User: What is the target?

Reply: It is a bacterial GIY-YIG domain-containing protein, possibly just one domain of it.

User: Here are the starting sequences.

Target: MHAYPGTYTLVFRSSVEKPIKIGKLGTLFVKSGYYAYVGSAFGPGGLKARINHHVNRSSRPHWHLDYLRPALSVCEIWYTYDQARREHQWATIHSQARNVVQPLPGFGSSDCRCLSHLFFYRSKPSGTYFRRRIRSELNDHARFVIEKPQKNS

Binder, an 88-residue minibinder: QHLSRHERRRLLRRWLRDFQRQLARIRRRRARYRARQRAHRQQHHHHHHHHGRGSREEQDERQQRLLRLAEREVLEAMRHFRRQLAAL

A model of the two together, with the target as the first chain:
């Protein structure tokens, strides 16, 4: 993964059920299952810096995701170097999934009209299915990459 | 960590208060979308150039569905923790 700008989804596994305070946003009742977080990295350090921050867990929370991260295990990392800002479009595709829930409105959302950039799935969401949705619904989308976390998990 | 009965009761009440605030936010957002949807229908009632929905209208309906699901999740969590509080 390079330090280029782009859009990403982090897929997490949760094996816990407990309330977690998410800064001033509120309390999330974390459920067992899978959480997907959509973000973008168009600032310095690009995707590499942003994704490494979220994967390697911060000691001091800065982002909404930082509060939730200790309860989660990283399963997959989806990303694209597409120069268009795809964050809203990817959030829309996630929101169209069957039985998906956005459990905490305002989570990770910026100026996007999306309710939240955090999604809960009972079953692991498929990166290959998401790629097919991108291909069928979005024009001129760059390569979509699915990576698994490395190193002695 | 082992919590006393009073500490558990206080924690449960704090969580329930947070969920009540979340529920209120969700309901306000749903009300805004319903009001926007009503105004849009009234505006389009007399001009049927298209029988399909506009992109914004589809987006609003999807947001309303997601807010209903989020409300259901918050209500379920509140019911769960109210039972725990009552059991103390």
């Amino acid at each position: 993964m390079h330090a280029y700008p782009g859009t990403y989804t982090l897929v997490f596994r949760s094996s816990v059920e407990k309330p977690i305070k998410i800064g001033k946003l509120g309390t999330l009742f974390v459920k067992s299952g899978y959480y997907a977080y959509v973000g973008s990295a168009f600032g310095p350090g690009g995707l590499k810096a942003r994704i490494n921050h979220h994967v390697n867990r911060s000691s001091r929370p800065h982002w909404h995701l930082d509060y939730l991260r200790p309860a989660l295990s990283v399963c997959e990392i989806w990303y694209t170097y597409d120069q268009a800002r795809r964050e809203h479009q990817w959030a829309t595709i996630h929101s169209q999934a069957r039985n998906v829930v956005q459990p905490l409105p305002g989570f990770g959302s910026s100026d996007c009209r999306c309710l939240s950039h955090l999604f809960f799935y009972r079953s692991k969401p498929s990166g290959t299915y998401f790629r097919r949705r991108i291909r069928s619904e979005l024009n001129d989308h760059a390569r979509f990459v699915i990576e698994k976390p490395q190193k002695n998990s | 960590q082992h919590l006393s009965r009073h500490e558990r009761r206080r924690l449960l009440r704090r969580w329930l208060r947070d969920f009540q605030r979340q529920l209120a936010r969700i309901r306000r957002r749903r009300a805004r979308y319903r009001a926007r949807q009503r105004a849009h229908r009234q505006q389009h009632h007399h001009h049927h150039h298209h029988h399909g929905r506009g992109s914004r209208e589809e987006q609003d309906e999807r947001q309303q569905r997601l807010l209903r699901l989020a409300e259901r999740e918050v209500l379920e969590a509140m019911r769960h923790f109210r039972r725990q509080l009552a059991a103390l």

Where does it sit?

Reply: Binder helix 1 lies along the target's strand residues P19, K21 and L25 to F29. Helix 2 runs past the target's helical S95 and Q96 and loops carrying K31, V101 and L115, ending near F29. All structures and binding effects here are model predictions, so experiments could disagree.

User: Binder E73, in helix 2, forms a salt bridge with target K31 and rests against V101. Is the binder worse after E73→R?

Reply: Yes, it is predicted to bind far worse, with no reliable placement on the target. Arginine probably turns attraction to K31 into repulsion.

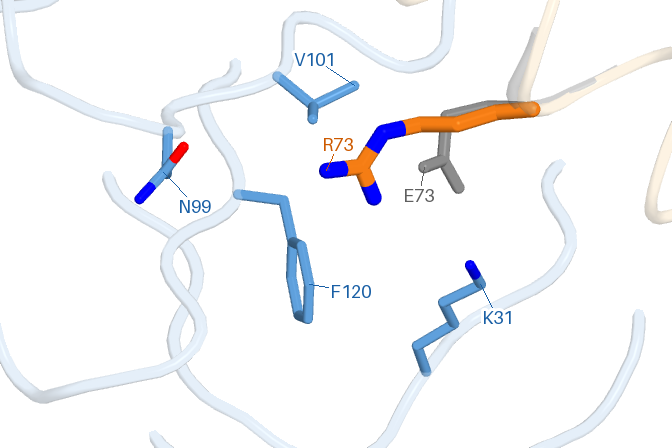
E73→R, overlaid on the earlier pose near target K31 and V101, with the old side chain gray, the new orange and target residues blue. These views use one predicted model apiece and draw its polar contacts as dashes; some don't hold up in repeat predictions, and the text doesn't count them.

User: Binder R62, in helix 2, leans on target Q96. Is R62→Q expected to enhance or reduce affinity?

Reply: Neither, so the starting design stays. Glutamine keeps the Q96 contact and hydrogen-bonds to target S95, suggesting that positive charge is dispensable here.

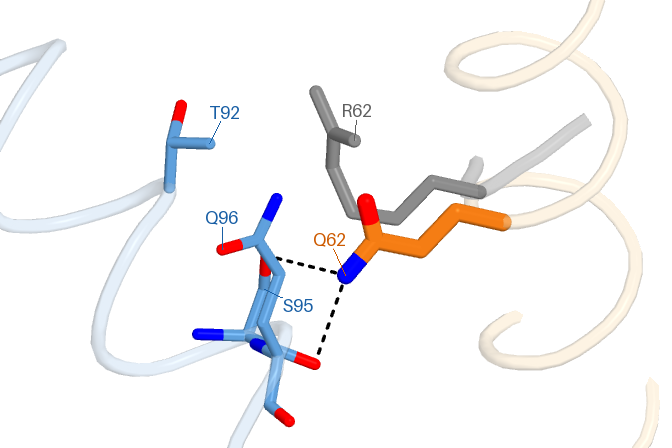
R62→Q beside target T92, S95 and Q96.

User: Binder L66, a turn further along, touches target S95. Does L66→Y make a better binder?

Reply: No, a much worse one by prediction, and its position becomes uncertain. The rigid, bulky ring may not fit.

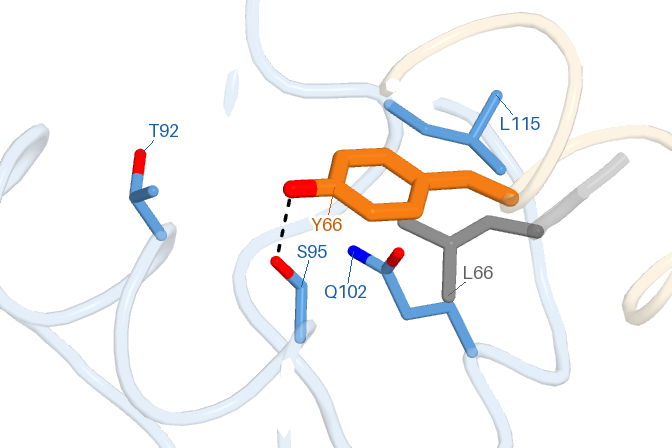
L66→Y beside target S95, Q102 and L115.

User: Binder F81, late in helix 2, contacts target P19 and F29. Should I prioritize F81→L?

Reply: Yes, predicted binding rises, making this the best design so far. Leucine keeps only P19, while binder D18 and I26 lose packing against target T27 and P105. These contacts don't explain the gain.

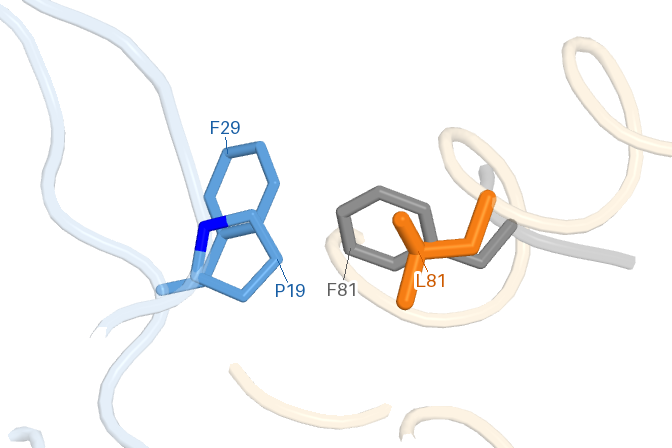
F81→L beside target P19 and F29.

User: Binder F19, in helix 1, sits against target T27 and F29. Does F19→Y show enhanced affinity over the best design so far?

Reply: No, predicted affinity is greatly diminished, and no dependable pose emerges. The added hydroxyl may be crowded or buried without a partner.

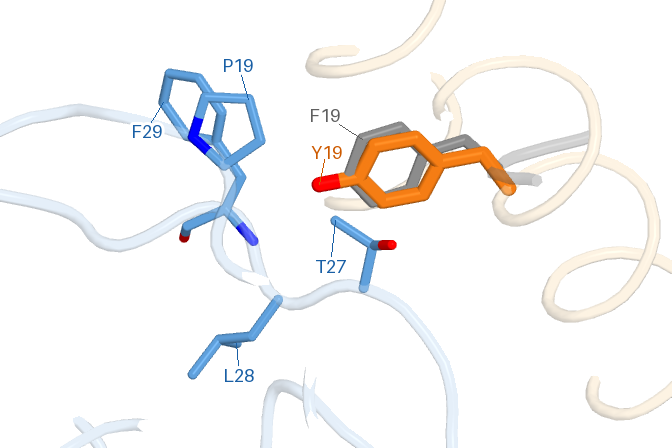
F19→Y beside target P19, T27, L28 and F29.

User: Binder R62 now only grazes target T92, S95 and Q96. Does R62→H strengthen the hold?

Reply: Yes, the modelled hold strengthens, and H62 joins L81 in the best design so far. Histidine hydrogen-bonds to S95 and nestles against S95 and Q96. Glutamine also bonded to S95, without benefit, so the compact ring's fit may be what helps.

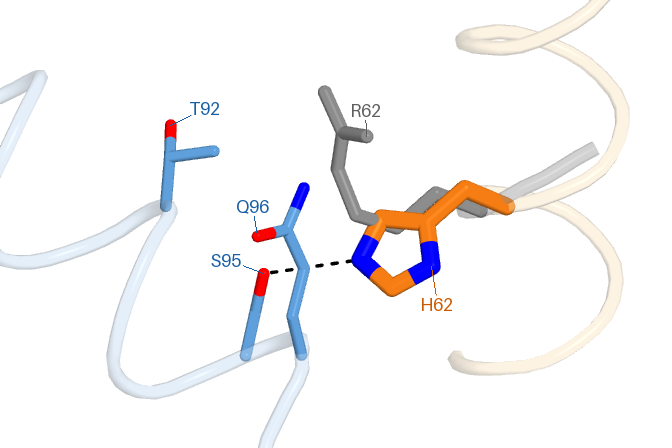
R62→H beside target T92, S95 and Q96.

User: Returning to binder F19, against target T27 and F29, is the binder worse after F19→L?

Reply: Yes, it is predicted to bind worse. Leucine just brushes T27 and misses F29, though binder I26 regains target P105. Hydrophobicity alone seems insufficient without the ring's reach.

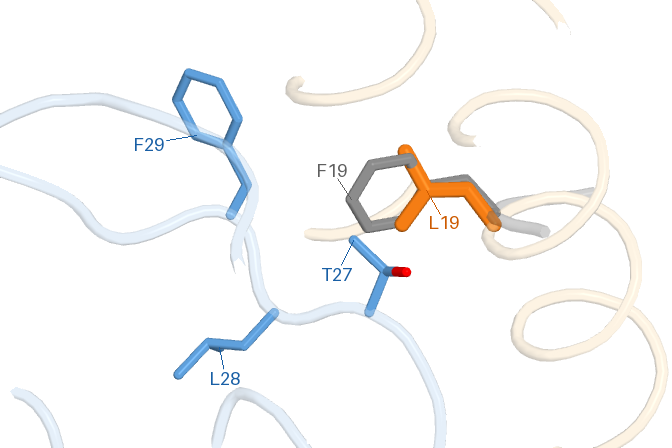
F19→L beside target T27, L28 and F29.

User: Is F19→V, at that same contact with T27 and F29, expected to enhance or reduce affinity?

Reply: It is expected to reduce it sharply. Valine hardly reaches target P19 and F29. Some packing appears elsewhere, but binder D18 loses its hydrogen bond to T27, and H62 and L81 lose packing. Such a short side chain probably leaves a gap that unsettles the interface.

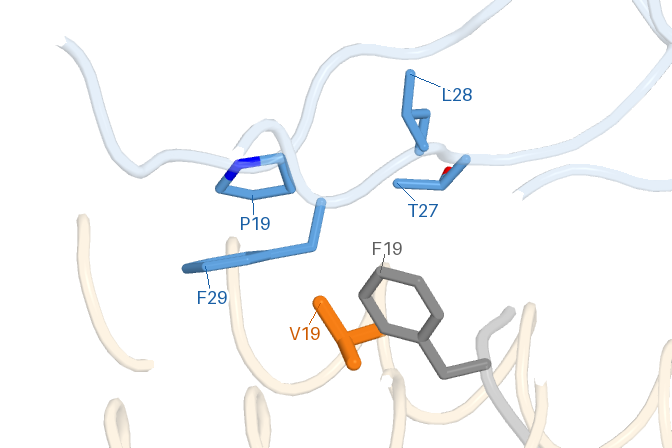
F19→V beside target P19, T27 and F29.

User: Binder Q22, in helix 1, hydrogen-bonds to the backbone of target T27. Does Q22→H make a better binder?

Reply: No, the prediction is far worse, with no trustworthy pose. Histidine may be unable to reproduce the amide's bonding geometry.

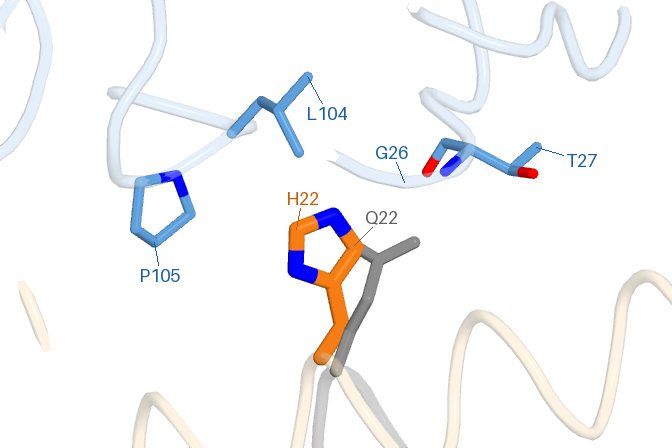
Q22→H beside target G26, T27, L104 and P105.

User: Should I prioritize Q22→R in place of that glutamine bonded to T27?

Reply: No, predicted binding falls steeply, and the placement is again unreliable. Arginine can donate hydrogen bonds, but its length and charge probably suit this spot poorly.

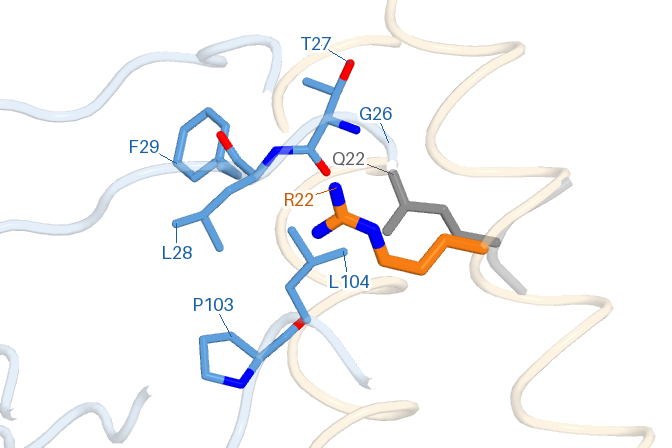
Q22→R, overlaid on the earlier pose near target T27, L28 and L104.

User: With L81 and H62 present, binder E73 still meets target K31 and V101. Does E73→R show enhanced affinity here?

Reply: No, computed affinity is far lower, without a settled pose. The likely repulsion from K31 remains.

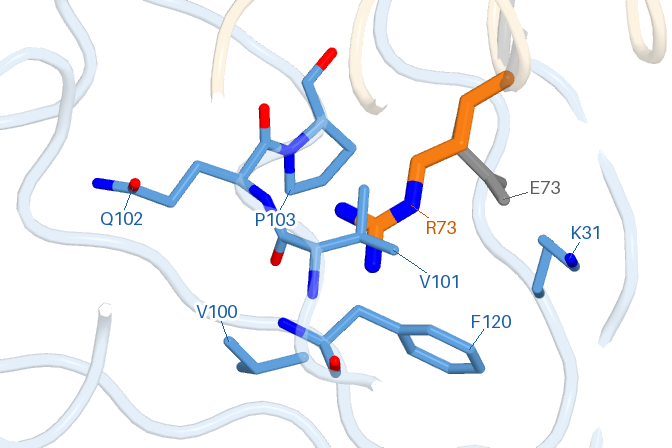
E73→R, overlaid on the earlier pose near target K31, V101 and P103.

User: Binder Q63, in helix 2, lightly touches target L115 at this stage. Does Q63→W strengthen the hold?

Reply: No, the predicted hold is much weaker. Tryptophan does lie against target R113, C114 and L115, so added contact doesn't account for the result. Its bulk might strain the fit.

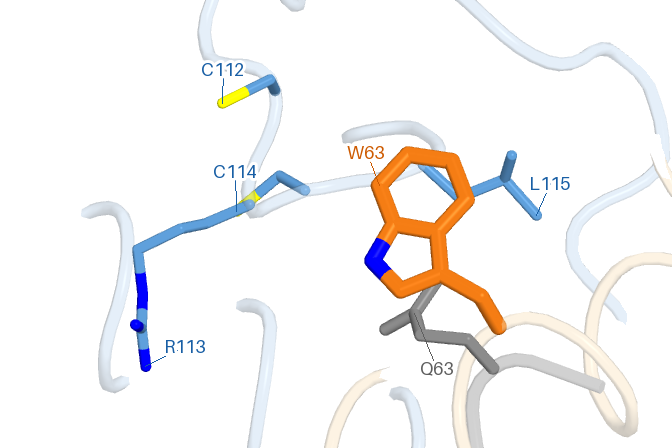
Q63→W beside target R113, C114 and L115.

User: Is the binder worse if Q63→E replaces that light touch on L115?

Reply: Yes, it is predicted to bind worse. Glutamate finds no lasting partner, and binder R14 comes near target K21, a like charge. Losing the amide may matter, since in the starting design it hydrogen-bonds to the backbone of target R113.

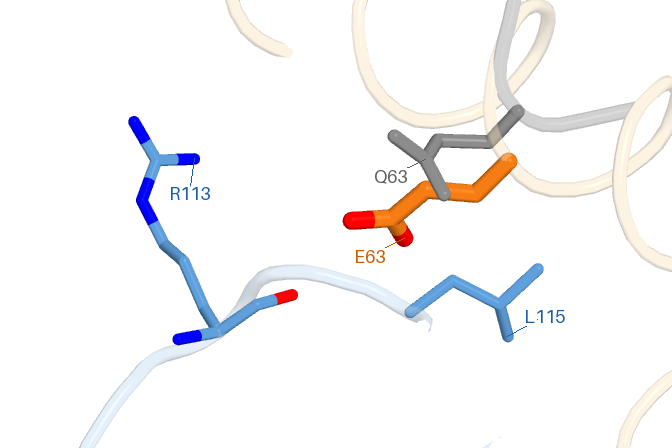
Q63→E beside target R113 and L115.

User: Binder L66 still touches target S95. Is L66→Y expected to enhance or reduce affinity in the best design so far?

Reply: A large reduction is expected, again with an uncertain pose. The ring seems no easier to accommodate.

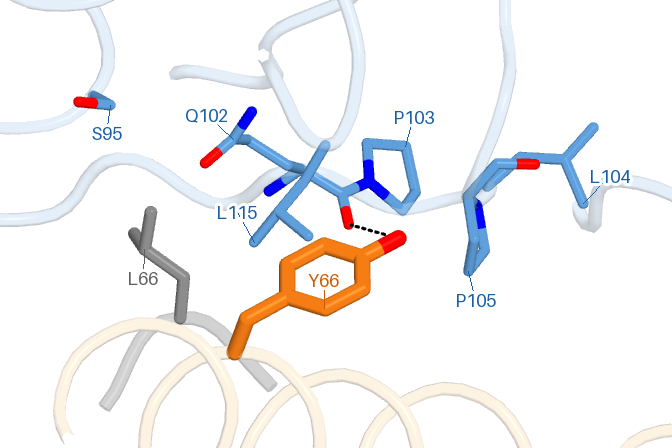
L66→Y beside target S95, Q102, P105 and L115.

User: Binder R65, in helix 2, hydrogen-bonds to the backbone of target S95. Does R65→N make a better binder?

Reply: No, it is predicted to be about the same, so R65 stays. Asparagine makes no consistent contact, suggesting that the bond contributes little.

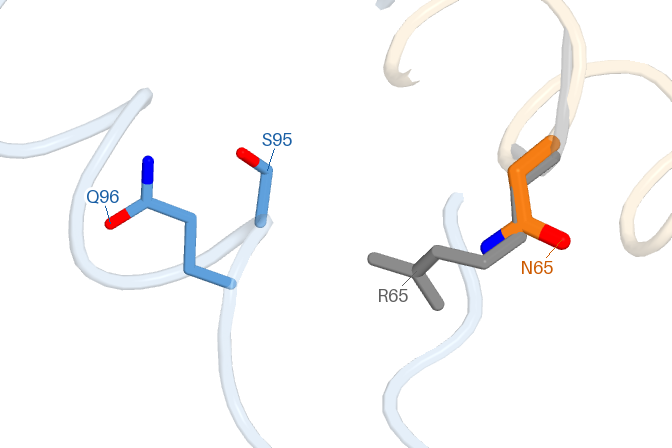
R65→N beside target S95 and Q96.

User: Should I prioritize L66→M, replacing the binder leucine against target S95?

Reply: Yes, predicted binding rises, and M66 is carried into the best design so far. Methionine reaches target V100, V101 and Q102, while binder F19 gains contact with target P19 and L28. A slender, flexible chain probably follows this loop where tyrosine cannot.

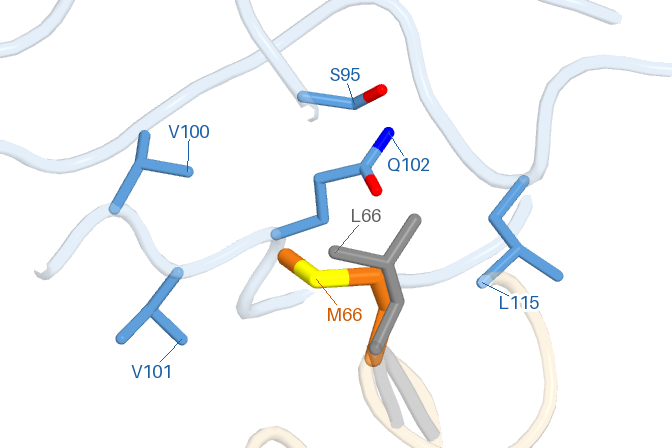
L66→M beside target S95, V100, V101 and Q102.

User: Binder W15, in helix 1, rests on target P19. Does W15→F show enhanced affinity?

Reply: No, predicted affinity is comparable, so W15 stays. Phenylalanine touches P19 and T27, and binder Q22 gains packing on G26 and T27, but binder F19 loses P19 and L28. These shifts may cancel.

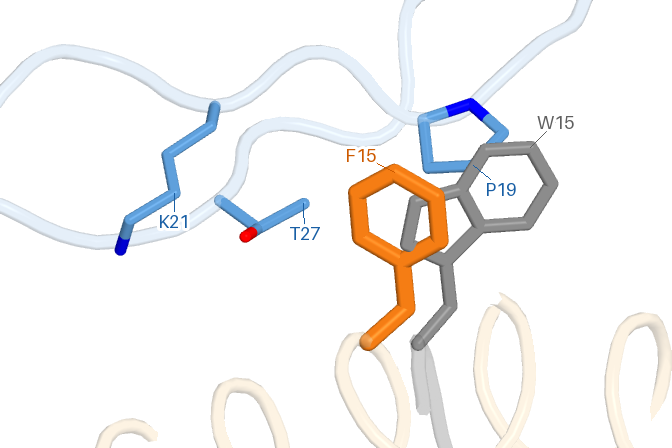
W15→F beside target P19, K21 and T27.

User: Binder E73 pairs with target K31 and touches V101. Does E73→D strengthen the hold?

Reply: No, modelled binding is far weaker. Aspartate keeps the salt bridge but loses V101, as does binder M66, and binder F19 loses target L28. Glutamate's length evidently matters along with its charge.

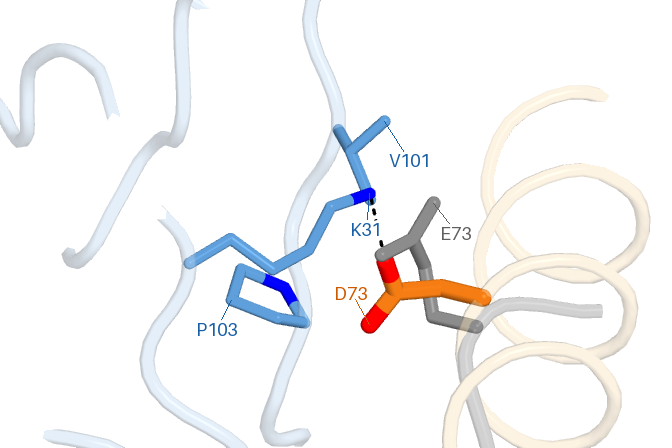
E73→D beside target K31, V101 and P103.

User: Which design is best overall?

Reply: The one combining F81→L, R62→H and L66→M. It is predicted to bind far better than the start, with a confidently modelled interface.

Its sequence is: QHLSRHERRRLLRRWLRDFQRQLARIRRRRARYRARQRAHRQQHHHHHHHHGRGSREEQDEHQQRMLRLAEREVLEAMRHLRRQLAAL

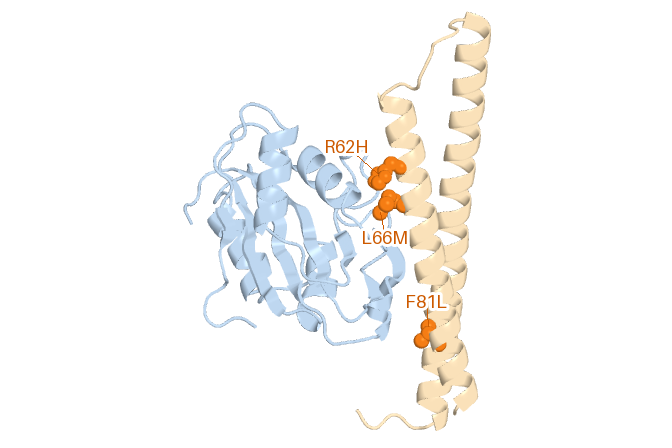
The final complex, with the target pale blue, the binder pale orange and side chains that differ from the start as orange spheres.

User: What does this target want from a binder?

Reply: On helix 1, the predictions favor phenylalanine at 19, covering target P19 and T27 to F29, and glutamine at 22, bonding to the T27 backbone. Either tryptophan or phenylalanine serves at 15.

On helix 2, they favor glutamate at 73 to reach both target K31 and V101, flexible methionine at 66 along V100 to Q102, histidine at 62 against S95 and Q96, glutamine at 63 near R113, and leucine at 81 on P19. Position 65 tolerates asparagine.

They argue against reversing the charge or shortening the chain at 73, shrinking or hydroxylating the side chain at 19, putting histidine or arginine at 22, adding large rings at 63 or 66, and placing glutamate at 63.